Scientist: The target is a T9SS type A sorting domain-containing protein from Bacteroides: MYLSPNPTKGYCCIEGTDSEKIRDVKIFNLSGKIEREFFSNKFDISNMEKGIYLVQVSTENTRCSLKLVKE

The starting design is an antibody Fv, numbered sequentially along each chain: VH: QVQLVESGPALVKPTQTLTLTCSFSGFSLSTDDMDISWIRQPPGKALEWLALIEDDDDKSYSSSLKTRLTISKDTSKSQVVLTMTNMDPVDTATYYCARAISRRLRPVIIIQLWGRGTLVTVSS VL: QPVLTQPPSASGTPGQRVTISCSGSSSNFGDLVVSWYQQVPGTAPKLLIYGTNTRASGVPDRFSGSKSATSASLAISGLQSEDEADYYCAAAEDDGTLTGVFGGGTKLTVL

Computed backbone of the complex, before any changes:
């Protein structure tokens, strides 16, 4: 499971999973504050500031954390 | 561009069955993992969710109206059809079709894009 | 079926911050995903915010959302005359079948 594109200017896709298997996608800043929440393997963060974020992907059976660079 | 257009009768008599068609373009239910939902709004009143259909033909209905509603799709025509039986003057409303995302693992319905709506008047 | 309660009206003057609340009667409100919709009179609704604070494409950042275990709020900062509209919260539940629900709506007047 990985993010593409990364770095991103806004649009991002979670590769290696289907949208119907996703429970939620939470975007955290480096201080651990939740910034956004999505419910698909595709999402857009164009309106977020540049920086490094942690993307927590939850499925029915797993939870995975991925680093995302926003340009 | 993504579009949704509602079509059907503007006037229906009490007891008749309403048939509405949603014609959509610019996206695919299967490749974009999108749903079609129907919502109505009586004049001057709040929005009321009616039904939703997924690409896999999974269907959801308003619990208060489920005995009167049937939703179906024709993927080859990019159309979704809603029927509502035994119409009454209280069913007078603007009916919207919409593109939606739904999830069951975390219950959610997000109405992303709305059609312009079609007014259906139920009167003798 | 969940009930979402909104104040029937709200008002503010240009430049102010106004909030619109959405509360549920259900003990599971904290688990609900709340969305917000704007409806300018005579037009179809449009999506503003979903999830915790995810704005739909094209929605200005002066619109924001928040949620607690018992309520959700839509905040509009820098209020403008074009913000005069009806605002609806919405959620979904699965009690054997997935169902959607809207709040009663809030008419926002810009004085």
């Amino acid at each position: 499971m990985y993010l593409s594109p990364n770095p991103t200017k806004g649009y991002c896709c979670i590769e290696g999973t289907d949208s119907e298997k996703i429970r939620d996608v939470k975007i955290f800043n480096l201080s651990g504050k939740i910034e956004r929440e999505f419910f698909s393997n595709k999402f857009d963060i164009s309106n977020m500031e540049k920086g490094i974020y942690l993307v927590q992907v939850s499925t029915e059976n797993t939870r995975c954390s991925l680093k995302l660079v926003k340009e | 561009q993504v579009q949704l257009v509602e079509s059907g009768p503007a006037l229906v008599k009490p007891t008749q069955t309403l048939t509405l068609t949603c014609s959509f373009s610019g996206f695919s239910l299967s490749t974009d993992d999108m749903d079609i939902s129907w919502i109505r709004q009586p004049p001057g009143k709040a929005l009321e969710w009616l039904a939703l259909i997924e690409d896999d033909d999974d269907k959801s209905y308003s619990s208060s109206l489920k005995t009167r509603l049937t939703i179906s799709k024709d993927t080859s025509k990019s159309q979704v059809v809603l029927t509502m039986t035994n119409m009454d003057p209280v069913d007078t409303a603007t009916y919207y079709c919409a593109r939606a995302i739904s999830r069951r693992l975390r219950p959610v319905i997000i109405i992303q894009l709305w059609g312009r709506g079609t007014l259906v008047t139920v009167s003798s | 079926q969940p009930v979402l309660t909104q104040p029937p009206s709200a008002s503010g003057t240009p430049g102010q911050r106004v909030t619109i609340s959405c509360s549920g009667s259900s003990s599971n409100f904290g688990d609900l995903v709340v969305s917000w919709y704007q409806q300018v009179p005579g037009t179809a609704p449009k999506l503003l915010i979903y999830g915790t604070n995810t704005r739909a494409s094209g929605v200005p950042d002066r619109f924001s959302g928040s949620k607690s275990a018992t309520s959700a709020s839509l905040a509009i900062s820098g209020l403008q005359s074009e913000d005069e509209a009806d605002y609806y919260c919405a959620a979904a539940e699965d009690d054997g079948t997935l169902t959607g629900v809207f709040g009663g709506g809030t008419k926002l007047t810009v004085l």

Where does it sit?

Colleague: On target strands carrying R23, D24, K26 and E35 through F38, and on the loop residue F39. CDR-H3 and CDR-L2 supply most of the contacts. All structures and outcomes here are predictions that rest on scoring a modeled interface, with nothing measured.

Scientist: The first round is light-chain N53T, in CDR-L2. The asparagine only grazes target E35 and R36. What happens?

Colleague: It is inferior to the starting design by the score, and no reliable pose emerges. Threonine branches close to the backbone, which may strain the loop; such faint contacts explain little.

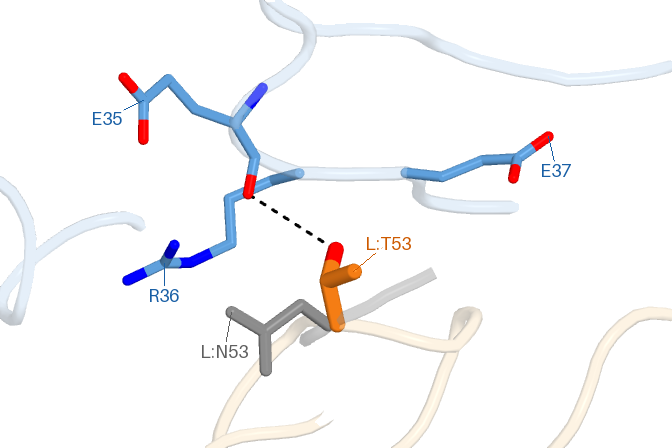
Light-chain N53T near target E35, R36 and E37, with the old side chain gray, the new one orange and target residues blue. Throughout, dashed lines are the polar contacts of just the one model drawn; the text counts only contacts that most of the models share.

Scientist: What about light-chain V33L, in CDR-L1? The valine rests against target F39.

Colleague: By the score it is inferior, with no trustworthy placement. Leucine is also hydrophobic but reaches farther, so the space beside F39 may be too tight.

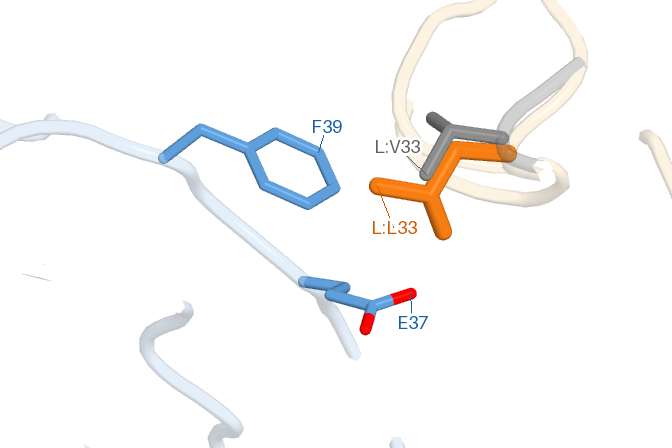
Light-chain V33L overlaid on the earlier pose, beside target E37 and F39.

Scientist: Light-chain G51L adds a side chain in CDR-L2, where glycine just brushes target E37 and F39. How does it fare?

Colleague: This is inferior by the score, and its position on the target is uncertain. Glycine probably lets the loop lie close to the strand, where leucine would intrude.

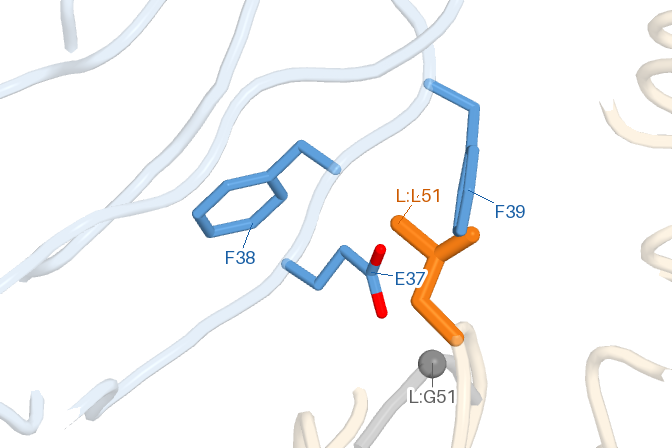
Light-chain G51L overlaid on the earlier pose, near target E37, F38 and F39.

Scientist: In the same loop, light-chain T54 lies against target R36 and F38 and hydrogen-bonds to the E37 backbone. And T54Q?

Colleague: The score rates it inferior, and the complex cannot be modeled with confidence. Glutamine can hydrogen-bond too, but its longer side chain may overshoot a backbone that threonine reaches neatly.

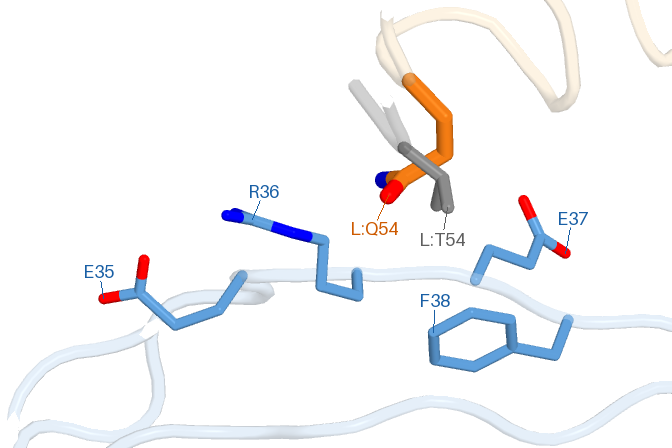
Light-chain T54Q with target E35 through F38.

Scientist: Next come heavy-chain R103L and I110L, both in CDR-H3. The arginine leans on target S19 and F39 and hydrogen-bonds to their backbones, while the isoleucine touches F39.

Colleague: The pair is inferior by the score and has no dependable pose. Leucine cannot make arginine's side-chain hydrogen bonds, but reshaping the contact at heavy-chain 110 could also be responsible.

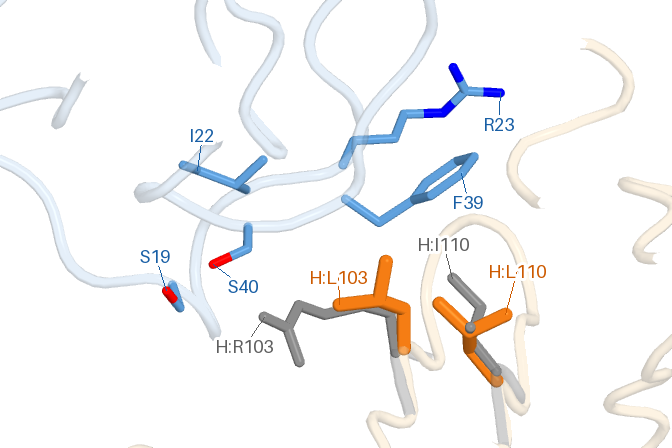
Heavy-chain R103L and I110L overlaid on the earlier pose, near target S19, R23 and F39.

Scientist: Heavy-chain R106, also in CDR-H3, forms salt bridges with target D24 and E37, presses on R23, and sits near the positive charges of R23 and K26. What does R106K do?

Colleague: It comes out inferior by the score, without a convincing docked arrangement. Charge alone seems insufficient. Arginine's broad guanidinium group may span the two acids in a way lysine's single amine cannot.

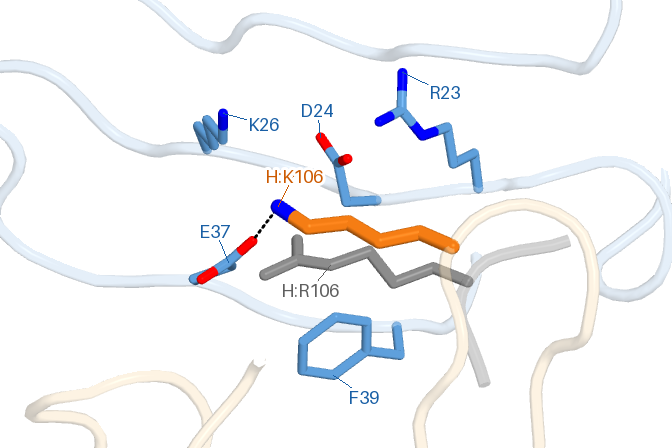
Heavy-chain R106K among target R23, D24, K26 and E37.

Scientist: Suppose heavy-chain R103I goes with light-chain N53H, replacing the arginine on target S19 and F39 and the asparagine skimming E35 and R36?

Colleague: That is inferior by the score, and the pose is unresolved. Lost hydrogen bonds in CDR-H3 could account for it, as could a disturbed CDR-L2.

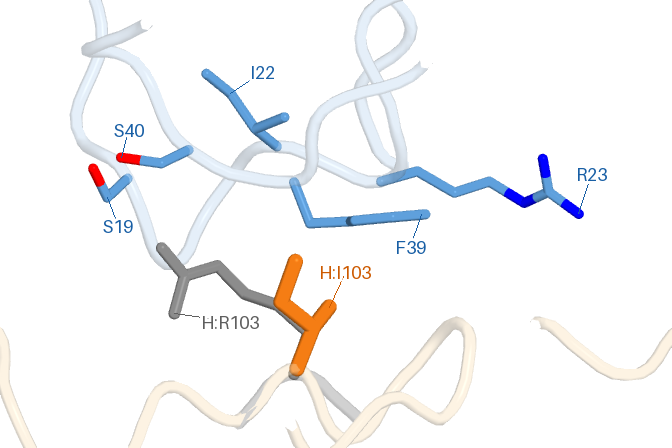
Heavy-chain R103I overlaid on the earlier pose, near target S19, R23 and F39.

Scientist: How about heavy-chain R103Y with light-chain Y50H? The arginine bonds to the target backbone, and the framework tyrosine sits against target F38 and F39.

Colleague: By the score the combination is inferior, with no secure placement. Histidine offers the phenylalanines a smaller, more polar ring, and tyrosine lacks arginine's flexibility. Either might matter.

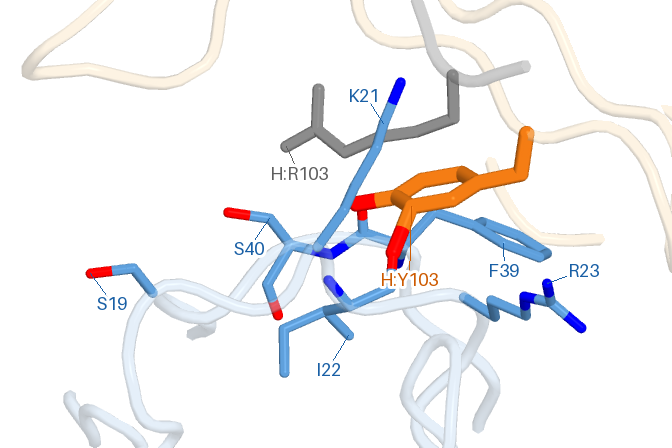
Heavy-chain R103Y near target S19, K21, R23 and F39.

Scientist: Now heavy-chain D33L and R103S. The CDR-H1 aspartate lies near target E20, a like charge, and the arginine contacts S19 and F39.

Colleague: The result is inferior by the score, and no pose is credible. Any relief from repulsion may be outweighed by serine's short reach. Every heavy-chain R103 replacement has come with another edit, though, so the arginine's importance is an inference.

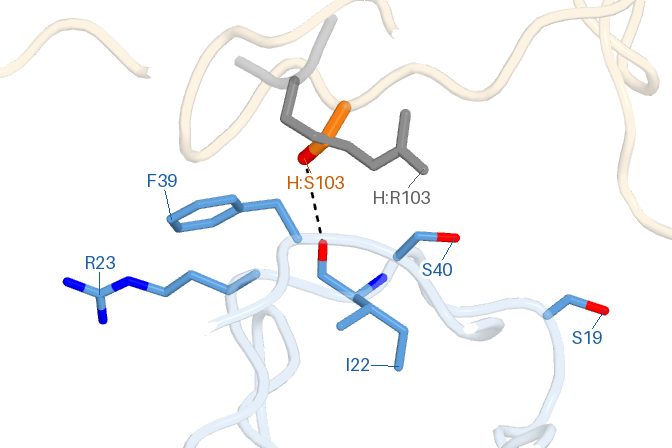
Heavy-chain R103S near target S19, R23 and F39.

Scientist: Heavy-chain D33Y also removes the charge near target E20. It comes with light-chain T52A in CDR-L2, where threonine hydrogen-bonds to target E37. What then?

Colleague: They are about level by the score, so the starting design remains the current lead. The tyrosine meets target K21, and the alanine touches I34 and R36. Meanwhile heavy-chain R103 stops packing against target F39, and heavy-chain R106 loses both its packing and its charge repulsion with target R23. Gains and losses may cancel.

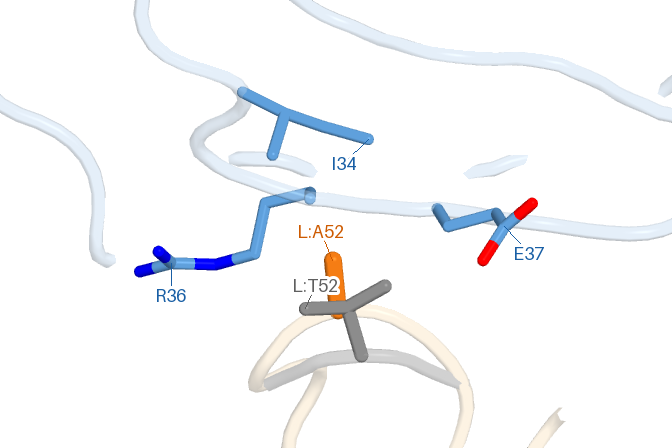
Light-chain T52A with target I34, R36 and E37.

Scientist: Back in CDR-H3, heavy-chain L105 contacts target R23 and E60. What comes of L105D?

Colleague: It is superior by the score and becomes the current lead. The aspartate lies against target R23, with a backbone hydrogen bond to it. Heavy-chain R106 gains its own backbone bond to that residue and packs against target D24, although heavy-chain R103 now approaches the like-charged target K21. An acid plausibly suits this positive patch and helps the loop settle, though no salt bridge appears at the new residue.

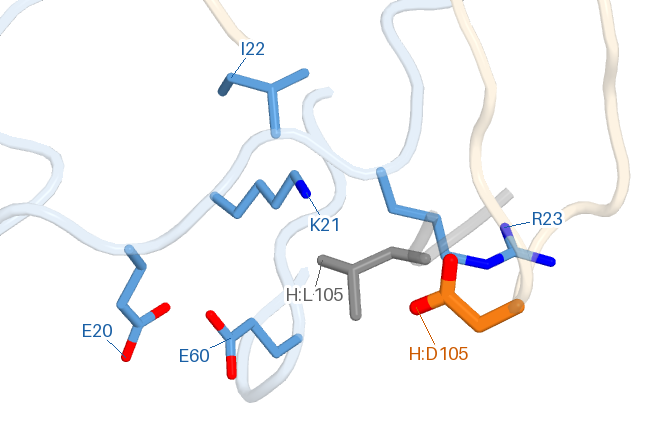
Heavy-chain L105D near target K21, R23 and E60.

Scientist: On that background come heavy-chain I101L and light-chain A56P. The CDR-H3 isoleucine hardly reaches target F39, and the CDR-L2 alanine has no lasting target contact.

Colleague: Together they are superior by the score, and both carry forward in the current lead. The leucine now nestles against F39, while the proline still makes no consistent contact. Better coverage of the ring may help, or proline may stiffen its loop; this round cannot separate them.

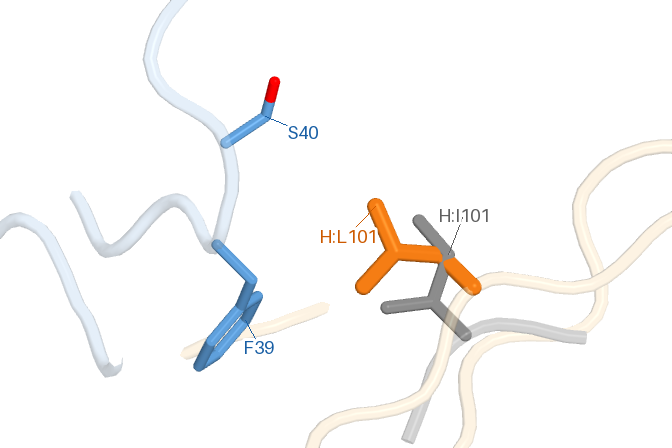
Heavy-chain I101L beside target F39 and S40.

Scientist: Light-chain V33 and Y50 both touch target F39 in the current lead. What if they change together, as V33L and Y50W?

Colleague: That is far inferior by the score, leaving no believable pose. Both side chains grow, which suggests crowding around F39. The leucine already did poorly alone, so tryptophan's share is unclear.

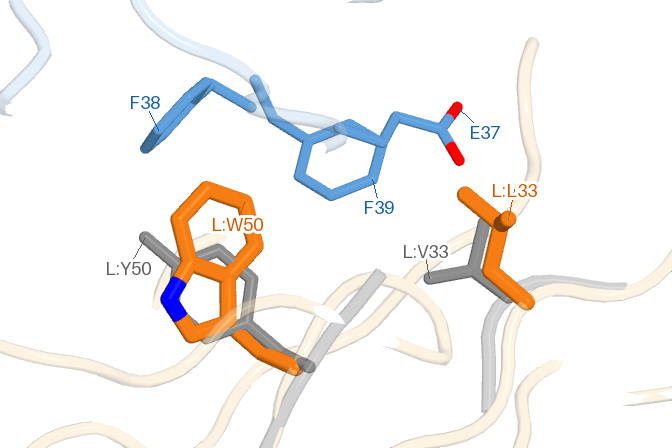
Light-chain Y50W and V33L overlaid on the earlier pose, near target E37, F38 and F39.

Scientist: And light-chain T54K? The threonine currently hydrogen-bonds to the target E37 backbone and touches F38.

Colleague: The score marks it far inferior, and the docking is unreliable. As with glutamine, a long side chain seems a poor fit. Lysine may also be repelled by nearby target R36.

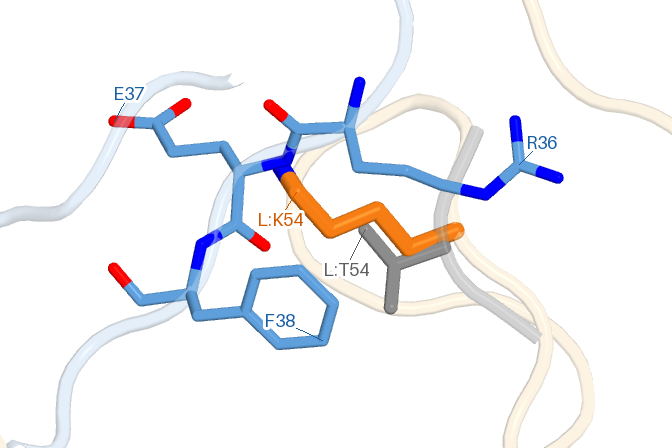
Light-chain T54K overlaid on the earlier pose, beside target R36, E37 and F38.

Scientist: Light-chain T52 now makes only glancing contact with target I34 and E37. How does T52I compare?

Colleague: It is far superior by the score and takes over as the current lead. Isoleucine fits against target I34, E35 and R36. Next door, light-chain N53 gains packing against target R36 and a backbone hydrogen bond to N47. In exchange, heavy-chain R106 and light-chain Y50 stop packing against target F39, and light-chain T54 loses its bond to the E37 backbone. Alanine reached this patch too, but isoleucine's larger nonpolar surface probably covers it more fully and reseats the loop.

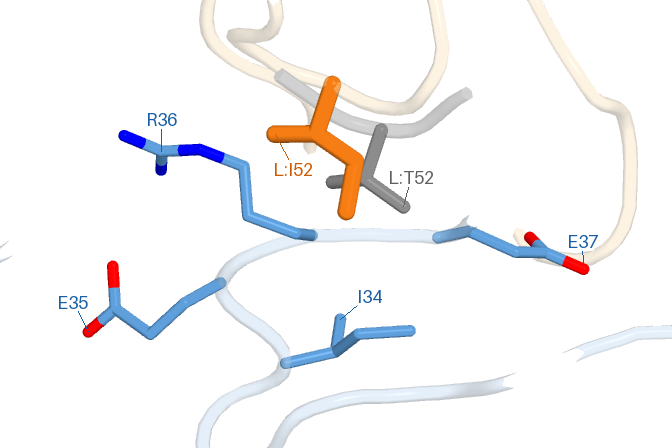
Light-chain T52I with target I34 through E37.

Scientist: Heavy-chain R106 now rests on target D24, salt-bridges E37 and sits near the positive K26. What about R106Y?

Colleague: It is inferior to the current lead by the score. Tyrosine contacts target R23, D24, K26 and F39 and hydrogen-bonds to E37, and heavy-chain R103 gains a bond to the target R23 backbone. That broader contact apparently cannot replace the salt bridge. Given the lysine result, arginine's charge and shape both seem to count.

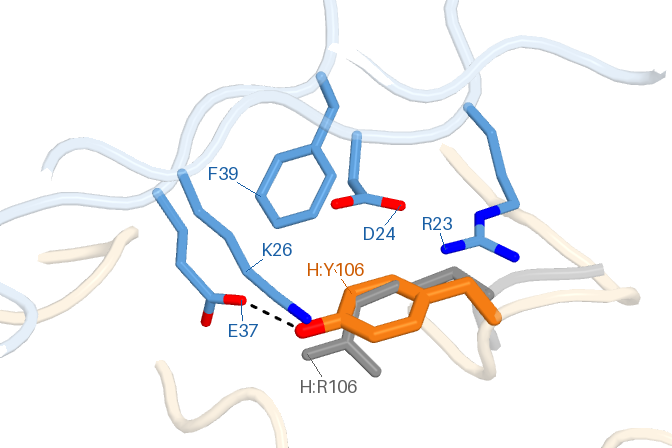
Heavy-chain R106Y among target R23, D24, K26, E37 and F39.

Scientist: Light-chain N53 lies against target R36 and makes backbone hydrogen bonds with R36 and N47. What does N53I give?

Colleague: A design far inferior by the score, with no well-defined pose. Like threonine, isoleucine branches near the backbone, whereas asparagine tolerates unusual backbone angles. The loop may need that freedom to make these bonds.

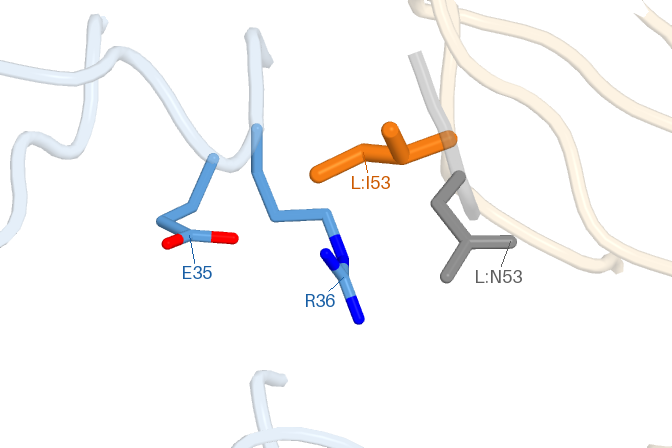
Light-chain N53I overlaid on the earlier pose, near target E35 and R36.

Scientist: Which design is best overall?

Colleague: The one carrying heavy-chain I101L and L105D with light-chain T52I and A56P. It is far superior to the start by the score, and its interface is predicted with confidence. Its sequence is: VH: QVQLVESGPALVKPTQTLTLTCSFSGFSLSTDDMDISWIRQPPGKALEWLALIEDDDDKSYSSSLKTRLTISKDTSKSQVVLTMTNMDPVDTATYYCARALSRRDRPVIIIQLWGRGTLVTVSS VL: QPVLTQPPSASGTPGQRVTISCSGSSSNFGDLVVSWYQQVPGTAPKLLIYGINTRPSGVPDRFSGSKSATSASLAISGLQSEDEADYYCAAAEDDGTLTGVFGGGTKLTVL

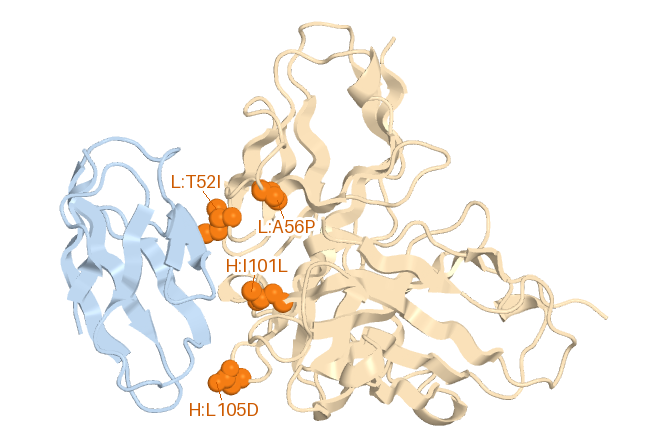
The whole final complex, with the target pale blue, the binder pale orange and the side chains that differ from the start as orange spheres.

Scientist: So what does this target want from a binder?

Colleague: The predictions favor a snug hydrophobic surround for target F39, supplied by heavy-chain L101, V108 and I110 and light-chain V33. Along target I34 through F38, they favor a close-lying CDR-L2. Light-chain G51 bonds backbone to backbone with target E37, and light-chain I52 provides nonpolar bulk, the largest gain from a single edit. Light-chain N53 makes backbone bonds, and the compact light-chain T54 meets target F38.

On the charged side, they favor heavy-chain D105 beside target R23 and heavy-chain R106 paired with target E37. Heavy-chain R103, which bonds to the backbones of target I22 and F39, seems worth keeping, on less direct evidence.

They disfavor leucine at light-chain 33 or 51, branching near the backbone at light-chain 53, long side chains at light-chain 54, and lysine or tyrosine at heavy-chain 106.